# Reading a nanobody interface, one mutant at a time

The target is a bacterial protein of the four helix bundle family, possibly a single domain of it, and the binder is a nanobody.

Target sequence: MKDNLILDKSFNFSIRVVKLYKYLCENRKEYVLSKQLVRSGTSIGVNINEAQACQSKADFIAKMCIASKEARETKYWINLLIKTDYLDKDDKHV

Starting nanobody: AVQLQASGGGFVQPGGSLRLSCAASGFTFSSYDMNWFRQAPGKEREFVSEITRKTGRTYYADSVKGRFTISRDNSKNTVYLQMNSLRAEDTATYYCAKLDFLAPQLIIDFYWGQGTQVTVSS

Backbone model:
């Protein structure tokens, strides 16, 4: 199989999003925003993966645009979780 | 090498108390959130408690809230779990865990220590 850096990076990001989801559920008892986060965060890699099978340039660009929108949404949920004290940002290690 | 040594487990009657300790080495202890998890035979590992690194804010599973108290002593690189009013359902192997959380990279990983057995039986 051909190595693809964006596929590898997006899949690894999805793994981290799933781990963050599990942490929010278990350690913070947060089930509503975390569900939105995991949907949008994993959708990034799903759309990048689908883009690899696209038969047209327009189709490829459309899938990558969707991935970009999901990335912005994911950042929104993370910031909201931080601002509502579900995620701790006390220092630069967080 | 990161090492977490949990101790203080034992056999106790219902209603009794135990204090678990977890000695940490191989990392800057004061820079990390610390956790307790437990696993009963045939069950999945479950969250028990967390104490944050900077503010010392504490979190508890609903099943232990009001009975268990997590604390830390950064001068001794040690996290503690004071367990009061113990019940049979608290019987489990208890693990301490170091949380690696890097917000910009969305890294959330636990490093698990060796467990200590707590048995609550009449």
């Amino acid at each position: 199989m051909k190595d693809n850096l964006i596929l590898d990076k997006s899949f690894n990001f999805s793994i981290r999003v799933v781990k963050l989801y599990k942490y929010l559920c278990e350690n913070r008892k947060e089930y509503v925003l975390s569900k939105q986060l995991v949907r949008s965060g994993t959708s990034i890699g799903v759309n990048i993966n689908e883009a690899q099978a696209c038969q047209s340039k327009a189709d490829f660009i459309a899938k990558m645009c969707i991935a970009s929108k999901e990335a912005r949404e994911t950042k929104y949920w993370i910031n909201l979780l931080i601002k509502t004290d579900y995620l701790d940002k006390d220092d630069k290690h967080v | 090498a990161v090492q977490l040594q949990a101790s203080g487990g034992g056999f106790v009657q219902p209603g009794g108390s135990l204090r678990l300790s977890c000695a940490a080495s191989g990392f800057t202890f004061s820079s990390y959130d610390m956790n307790w998890f437990r696993q009963a035979p045939g069950k999945e590992r479950e969250f028990v408690s967390e104490i944050t690194r900077k503010t010392g804010r504490t979190y508890y599973a609903d099943s232990v809230k009001g009975r268990f108290t997590i604390s830390r002593d950064n001068s001794k690189n040690t996290v503690y779990l004071q367990m009061n009013s113990l019940r049979a359902e608290d019987t489990a192997t208890y693990y301490c865990a170091k949380l690696d959380f890097l917000a910009p990279q969305l890294i959330i990983d636990f490093y698990w220590g060796q467990g200590t057995q707590v048995t609550v039986s009449s």

Every structure and binding effect here comes from a prediction model, so each is a plausible estimate and none is a measurement. Residues are numbered sequentially along each chain, without an antibody numbering scheme.

The starting design lays its third binding loop, CDR3, across the target's helices. Binder Leu99, Ile108 and Phe110 gather around target Tyr23, while binder Phe101 meets target Leu87 and binder Leu106 reaches target Phe13 and Ile78. Alongside lies a more polar patch, where the binder's Asn35, Phe47, Glu50 and Tyr59 engage the target stretch from Glu26 to Arg28.

Each mutant is built on, and compared with, the parent sequence, meaning the best design so far.

## 1. P104G + L106V

Both substitutions fall in CDR3. Pro104 has no stable contact with the target, and Leu106 rests against target Phe13 and Ile78.

The result is a large predicted gain, and this mutant becomes the parent sequence. Val106 nestles among target Phe13, Arg16, Val17 and Leu20, with a backbone hydrogen bond to that arginine. The backbone of binder Ala103 and Gly104 now bonds to target Asp90. Removing proline's rigid ring may let the loop settle, though either substitution could be responsible.

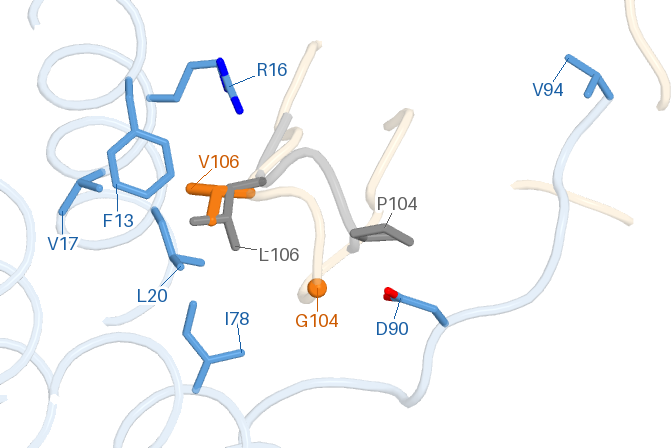
P104G and L106V, with old side chains in gray, new ones in orange, and target residues including Phe13, Arg16 and Asp90 in blue. The close-ups each come from a single predicted structure, whose polar contacts are dashed; the discussion ignores those that don't recur across predictions.

## 2. D100S + V106L

Asp100 in CDR3 has no consistent target partner. The second substitution returns leucine to the site beside target Phe13, Arg16, Val17 and Leu20.

Together they bring a large predicted loss. Ser100 gains a hydrogen bond to target Asp90, but Leu106 lacks the backbone bond to target Arg16. The longer side chain may displace the loop, although its effect cannot be separated from the serine's.

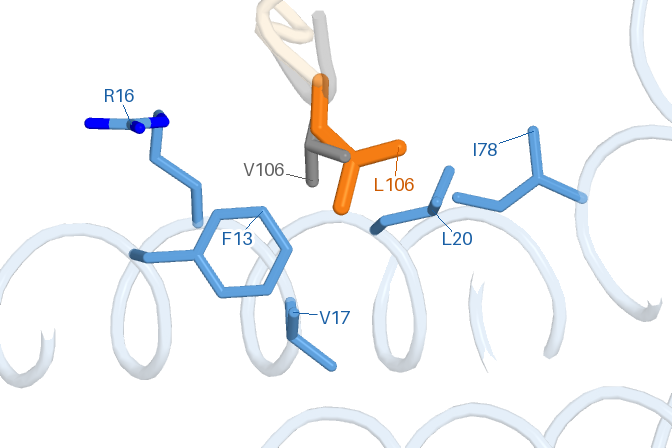
V106L among target Phe13, Arg16, Val17, Leu20 and Ile78.

## 3. Y32M

Tyr32, in CDR1, only grazes target Val94. Methionine here produces a large predicted loss, and the binder can no longer be placed with confidence. So faint a contact does not explain this; perhaps the ring supports the nanobody's own loops.

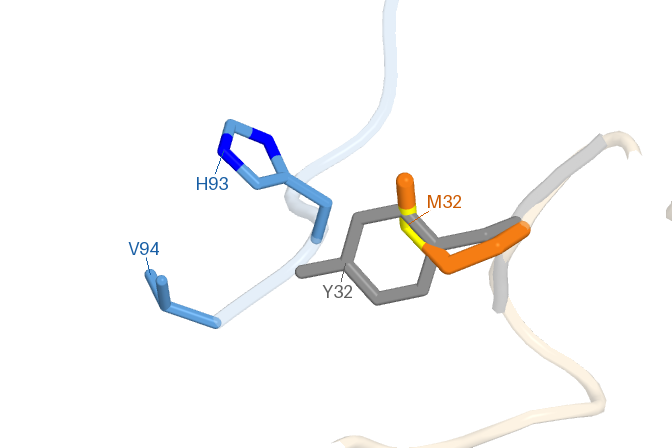
Y32M overlaid on the parent's pose, near target His93 and Val94.

## 4. Y59D

Tyr59 in CDR2 lies against target Arg28. With aspartate, the predicted loss is large and no reliable pose emerges. An acid might seem a natural partner for arginine, but the broad face of a ring probably supplies packing that a short carboxylate cannot.

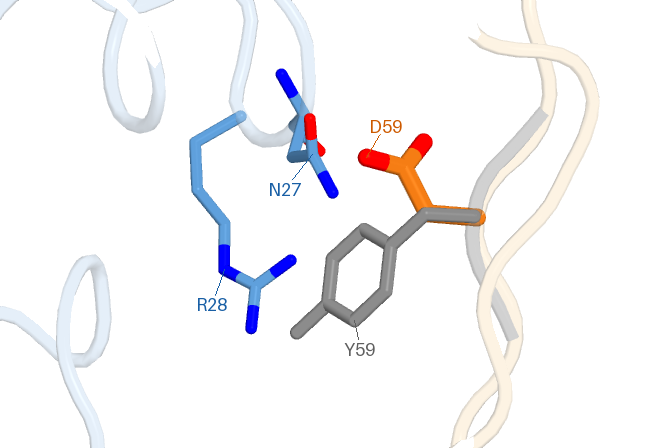
Y59D on the parent's pose, beside target Asn27 and Arg28.

## 5. L99I + F101T

In CDR3, Leu99 touches target Tyr23, and Phe101 covers target Leu20 and Leu87. Changing both leads to a large predicted loss, with the binder's position unresolved. Threonine offers much less hydrophobic surface and isoleucine branches closer to the backbone, so either could spoil the fit.

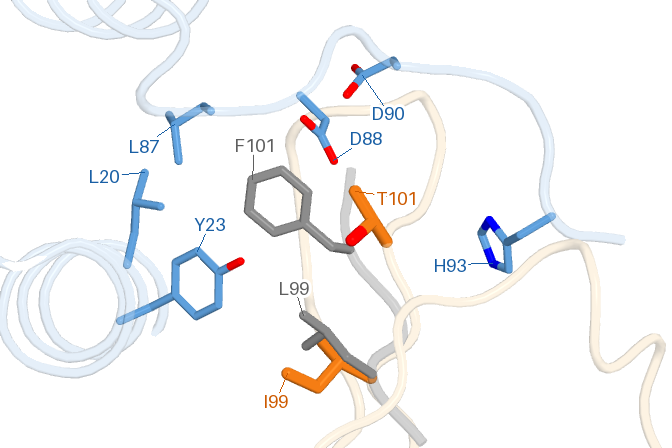
L99I and F101T on the parent's pose, with target Leu20, Tyr23 and Leu87.

## 6. Q105M + I108V

Gln105 in CDR3 bonds through its backbone to target Arg16, while Ile108 sits against target Lys19, Leu20 and Tyr23. This pair shows a large predicted loss. Without a trustworthy pose or a separate test of each substitution on this parent, the cause stays open.

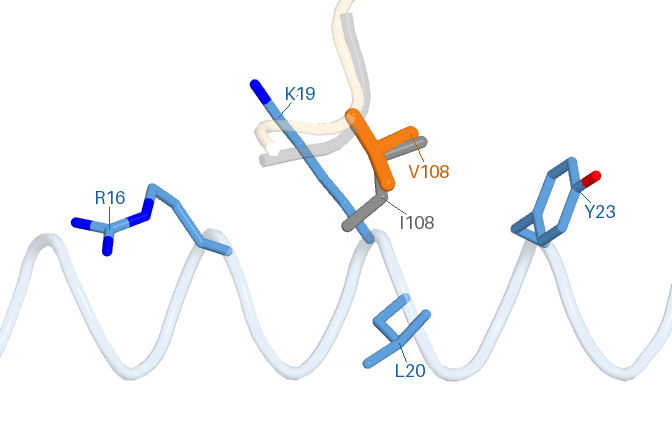
I108V on the parent's pose, facing target Lys19, Leu20 and Tyr23.

## 7. E50V

Glu50 in CDR2 hydrogen-bonds to target Tyr23 and Asn27 and forms a salt bridge with target Arg28. A large predicted loss follows the change to valine, and the docking becomes uncertain. The likely reason is that valine's side chain can make none of these polar links.

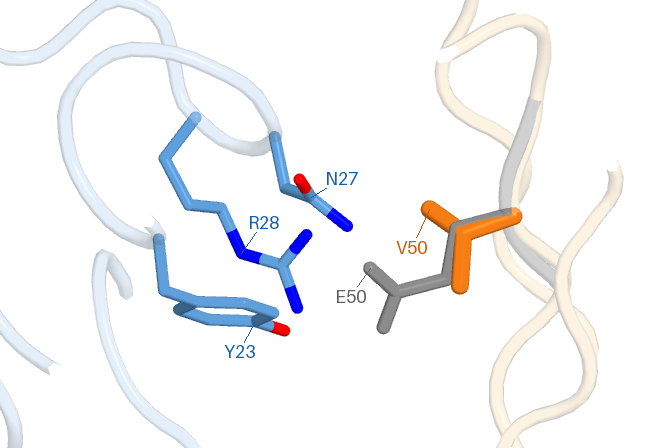
E50V on the parent's pose, with target Tyr23, Asn27 and Arg28.

## 8. D33K

Asp33 in CDR1 sits near another negative charge, target Asp88. Reversing its charge leaves predicted binding about the same, so the parent sequence stays.

Lys33 makes a salt bridge to target Asp88 and a hydrogen bond to target Tyr23, but it also approaches the target's positive Arg28. One repulsion may simply have replaced another.

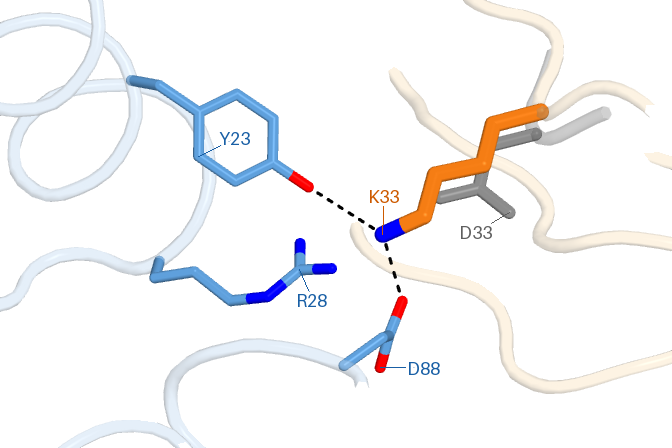
D33K among target Tyr23, Arg28 and Asp88.

## 9. F110W

Phe110, late in CDR3, leans on target Tyr23. Tryptophan causes a large predicted loss and leaves no dependable pose. It keeps the aromatic character, so the trouble is plausibly the bulk of its double ring.

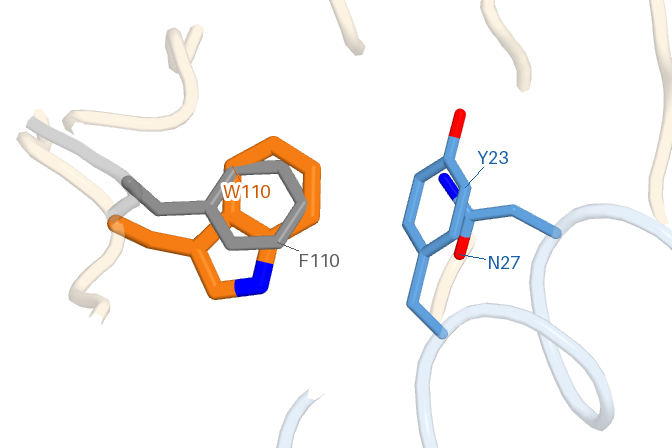
F110W on the parent's pose, next to target Tyr23 and Asn27.

## 10. I108M

Ile108 in CDR3 contacts target Lys19, Leu20 and Tyr23. Swapping in methionine gives a predicted loss. It touches the same residues, so the contacts offer no explanation, though a longer, more flexible chain may fit less neatly than a compact branched one.

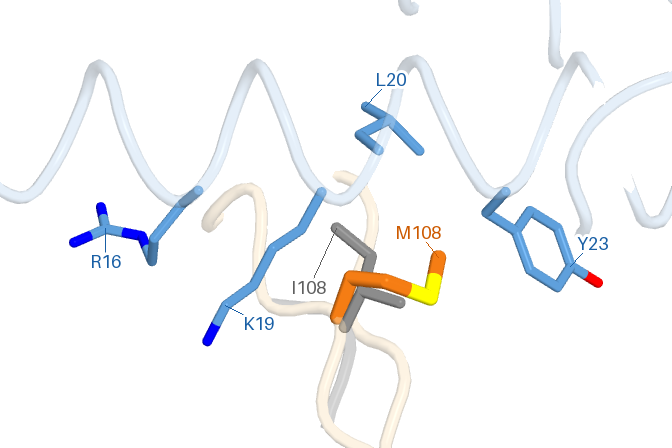
I108M against target Lys19, Leu20 and Tyr23.

## 11. R53K

Arg53 in CDR2 forms a salt bridge with target Asp91. With lysine, the prediction is essentially unchanged, and the substitution is not kept. Lys53 only brushes that aspartate, which suggests the bridge contributes little.

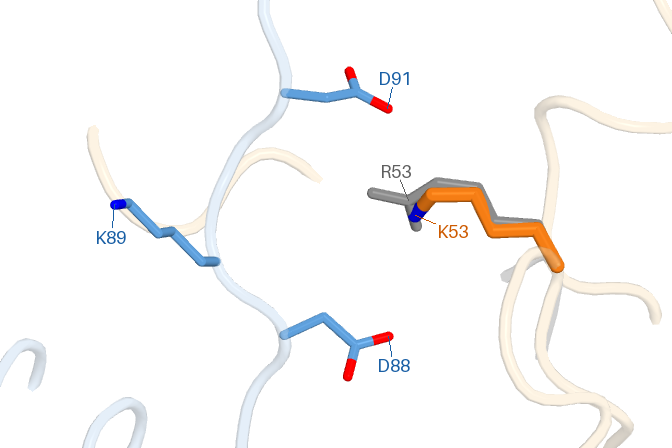
R53K near target Asp88, Lys89 and Asp91.

## 12. L99D

This substitution puts an acid where CDR3's Leu99 meets target Tyr23. The mutant suffers a large predicted loss and has no convincing placement. Pressing a charge against the ring probably costs both hydrophobic contact and favorable interactions with water.

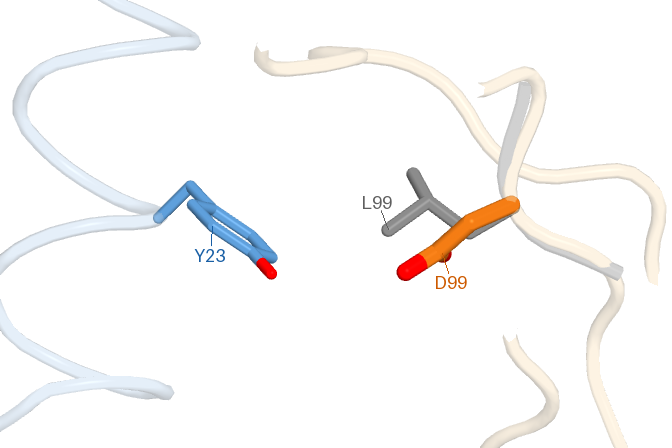
L99D on the parent's pose, beside target Tyr23.

## 13. I108F

Phenylalanine replaces Ile108, the CDR3 residue facing target Lys19, Leu20 and Tyr23. The predicted loss is large, and the complex is no longer confidently modelled. Taken with the methionine result, this suggests limited room against the helix.

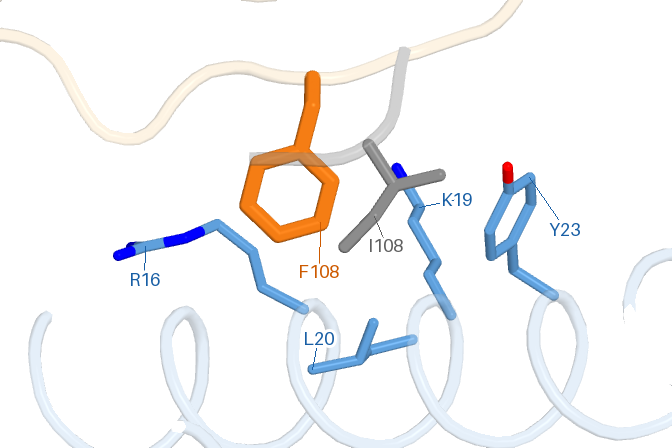
I108F on the parent's pose, with target Lys19, Leu20 and Tyr23.

## 14. S31T + L99I

Ser31 in CDR1 makes only glancing contact with target His93, while Leu99 in CDR3 rests on target Tyr23. The pair yields a large predicted loss and an uncertain pose. Both mutants containing L99I fare badly, which casts suspicion on isoleucine without isolating it.

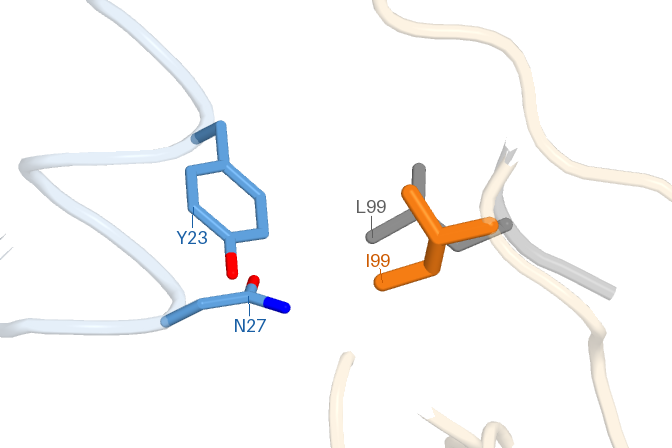
L99I beside target Tyr23 and Asn27.

## 15. V106D

Val106 in CDR3 occupies the largely hydrophobic patch formed by target Phe13, Arg16, Val17 and Leu20. Aspartate brings a large predicted loss, with no reliable binding mode. Even with an arginine nearby, burying a charge here is probably too costly.

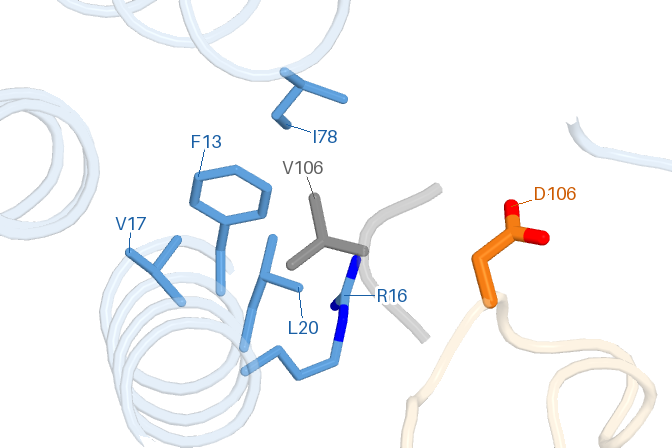
V106D on the parent's pose, among target Phe13, Arg16, Val17 and Leu20.

## 16. G104M

Gly104 in CDR3 holds target Asp90 through a backbone hydrogen bond. Methionine delivers a predicted gain and joins the parent sequence.

Met104 keeps that bond and adds contact with target Ile78, Asn79 and Ile82. Nearby, binder Phe101 reaches target Tyr23 and binder Ala103 meets target Leu87. The benefit may come from steadying a flexible glycine site as much as from the new packing.

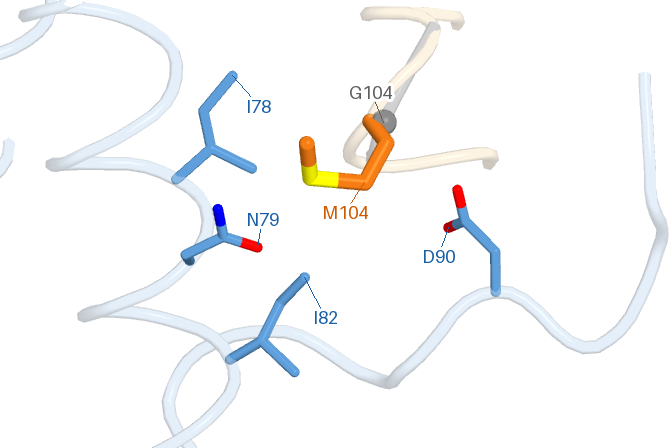
G104M with target Ile78, Asn79, Ile82 and Asp90.

## 17. I108V

Valine trims one carbon from Ile108, where CDR3 meets target Lys19, Leu20 and Tyr23. This is a predicted gain, and it is carried forward.

Val108 retains the same partners, so a smaller branched residue may simply sit more comfortably. The loss in mutant 6 could therefore reflect Q105M, although that mutant also had glycine at binder position 104.

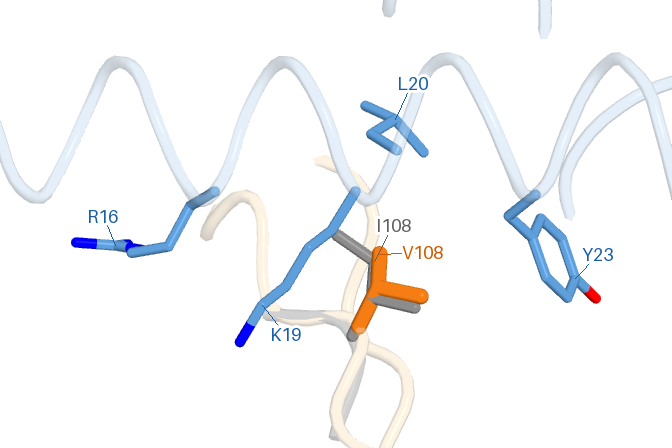
I108V against target Lys19, Leu20 and Tyr23.

## 18. L99F + Q105R

Within CDR3, Leu99 contacts target Tyr23 and the backbone of Gln105 bonds to target Arg16. Replacing both results in a large predicted loss.

The new residues preserve those interactions, but binder Phe101 and Val108 lose touch with target Tyr23, and binder Ala103 with target Leu87. The bulkier Phe99 may push its neighbors away, though Arg105 could also contribute.

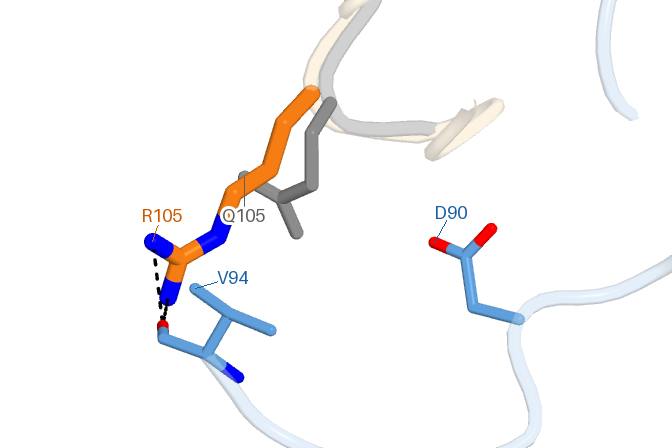
Q105R with target Asp90 and Val94.

## 19. M104N

In the current parent, CDR3's Met104 lies along target Lys75, Ile78, Asn79, Ile82 and Asp90. Asparagine makes no appreciable difference to the prediction, and methionine stays.

Asn104 contacts only target Asp90, keeping the backbone bond. Methionine's wider packing thus seems dispensable, and the loop's backbone shape may matter more.

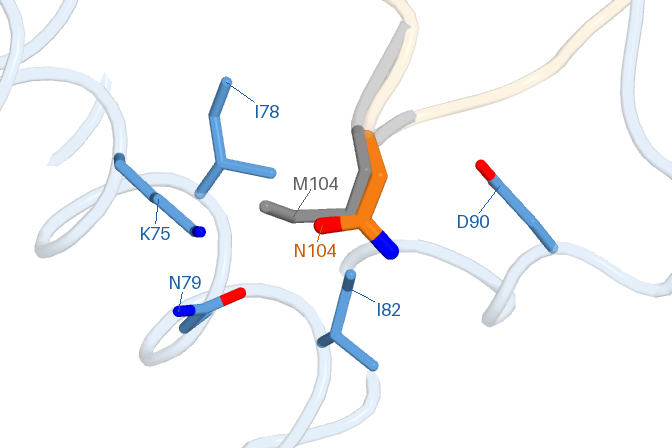
M104N near target Lys75, Ile78, Asn79, Ile82 and Asp90.

## What this target wants from a binder

The best design is mutant 17, which differs from the start by P104M + L106V + I108V and shows a large predicted gain over it.

Final nanobody: AVQLQASGGGFVQPGGSLRLSCAASGFTFSSYDMNWFRQAPGKEREFVSEITRKTGRTYYADSVKGRFTISRDNSKNTVYLQMNSLRAEDTATYYCAKLDFLAMQVIVDFYWGQGTQVTVSS

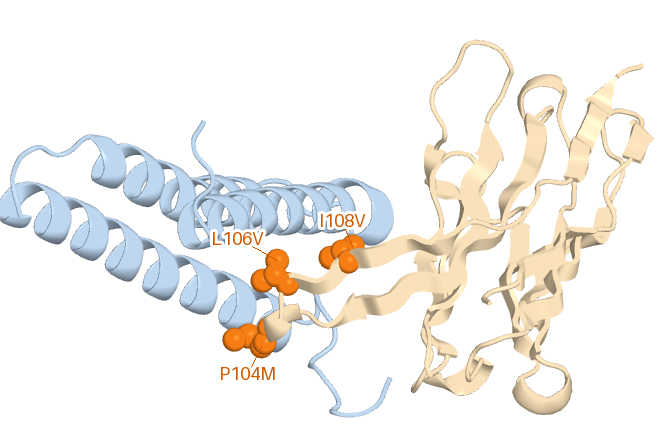
The final complex, with the target in pale blue, the binder in pale orange, and side chains that differ from the start as orange spheres.

The predictions favor a hydrophobic CDR3 fitted closely to the target helix bearing Phe13, Val17, Leu20 and Tyr23. Compact valines suit binder positions 106 and 108. The binder's Leu99, Phe101 and Phe110 are best retained, although Phe101 is only changed as part of a pair. Binder position 104 does about equally well with methionine or asparagine, and the favored loop makes backbone hydrogen bonds to target Arg16 and Asp90.

Outside CDR3, the predictions favor binder Glu50 for its polar network with target Tyr23, Asn27 and Arg28, along with tyrosines at binder positions 32 and 59. Binder positions 33 and 53 accept lysine with no evident benefit.

The changes to avoid in the binder, by these predictions, are acids at packing positions 59, 99 and 106, larger side chains at 108 and 110, and loss of the polar group at 50. Both pairs that alter binder Gln105 also fare poorly, so that position deserves caution.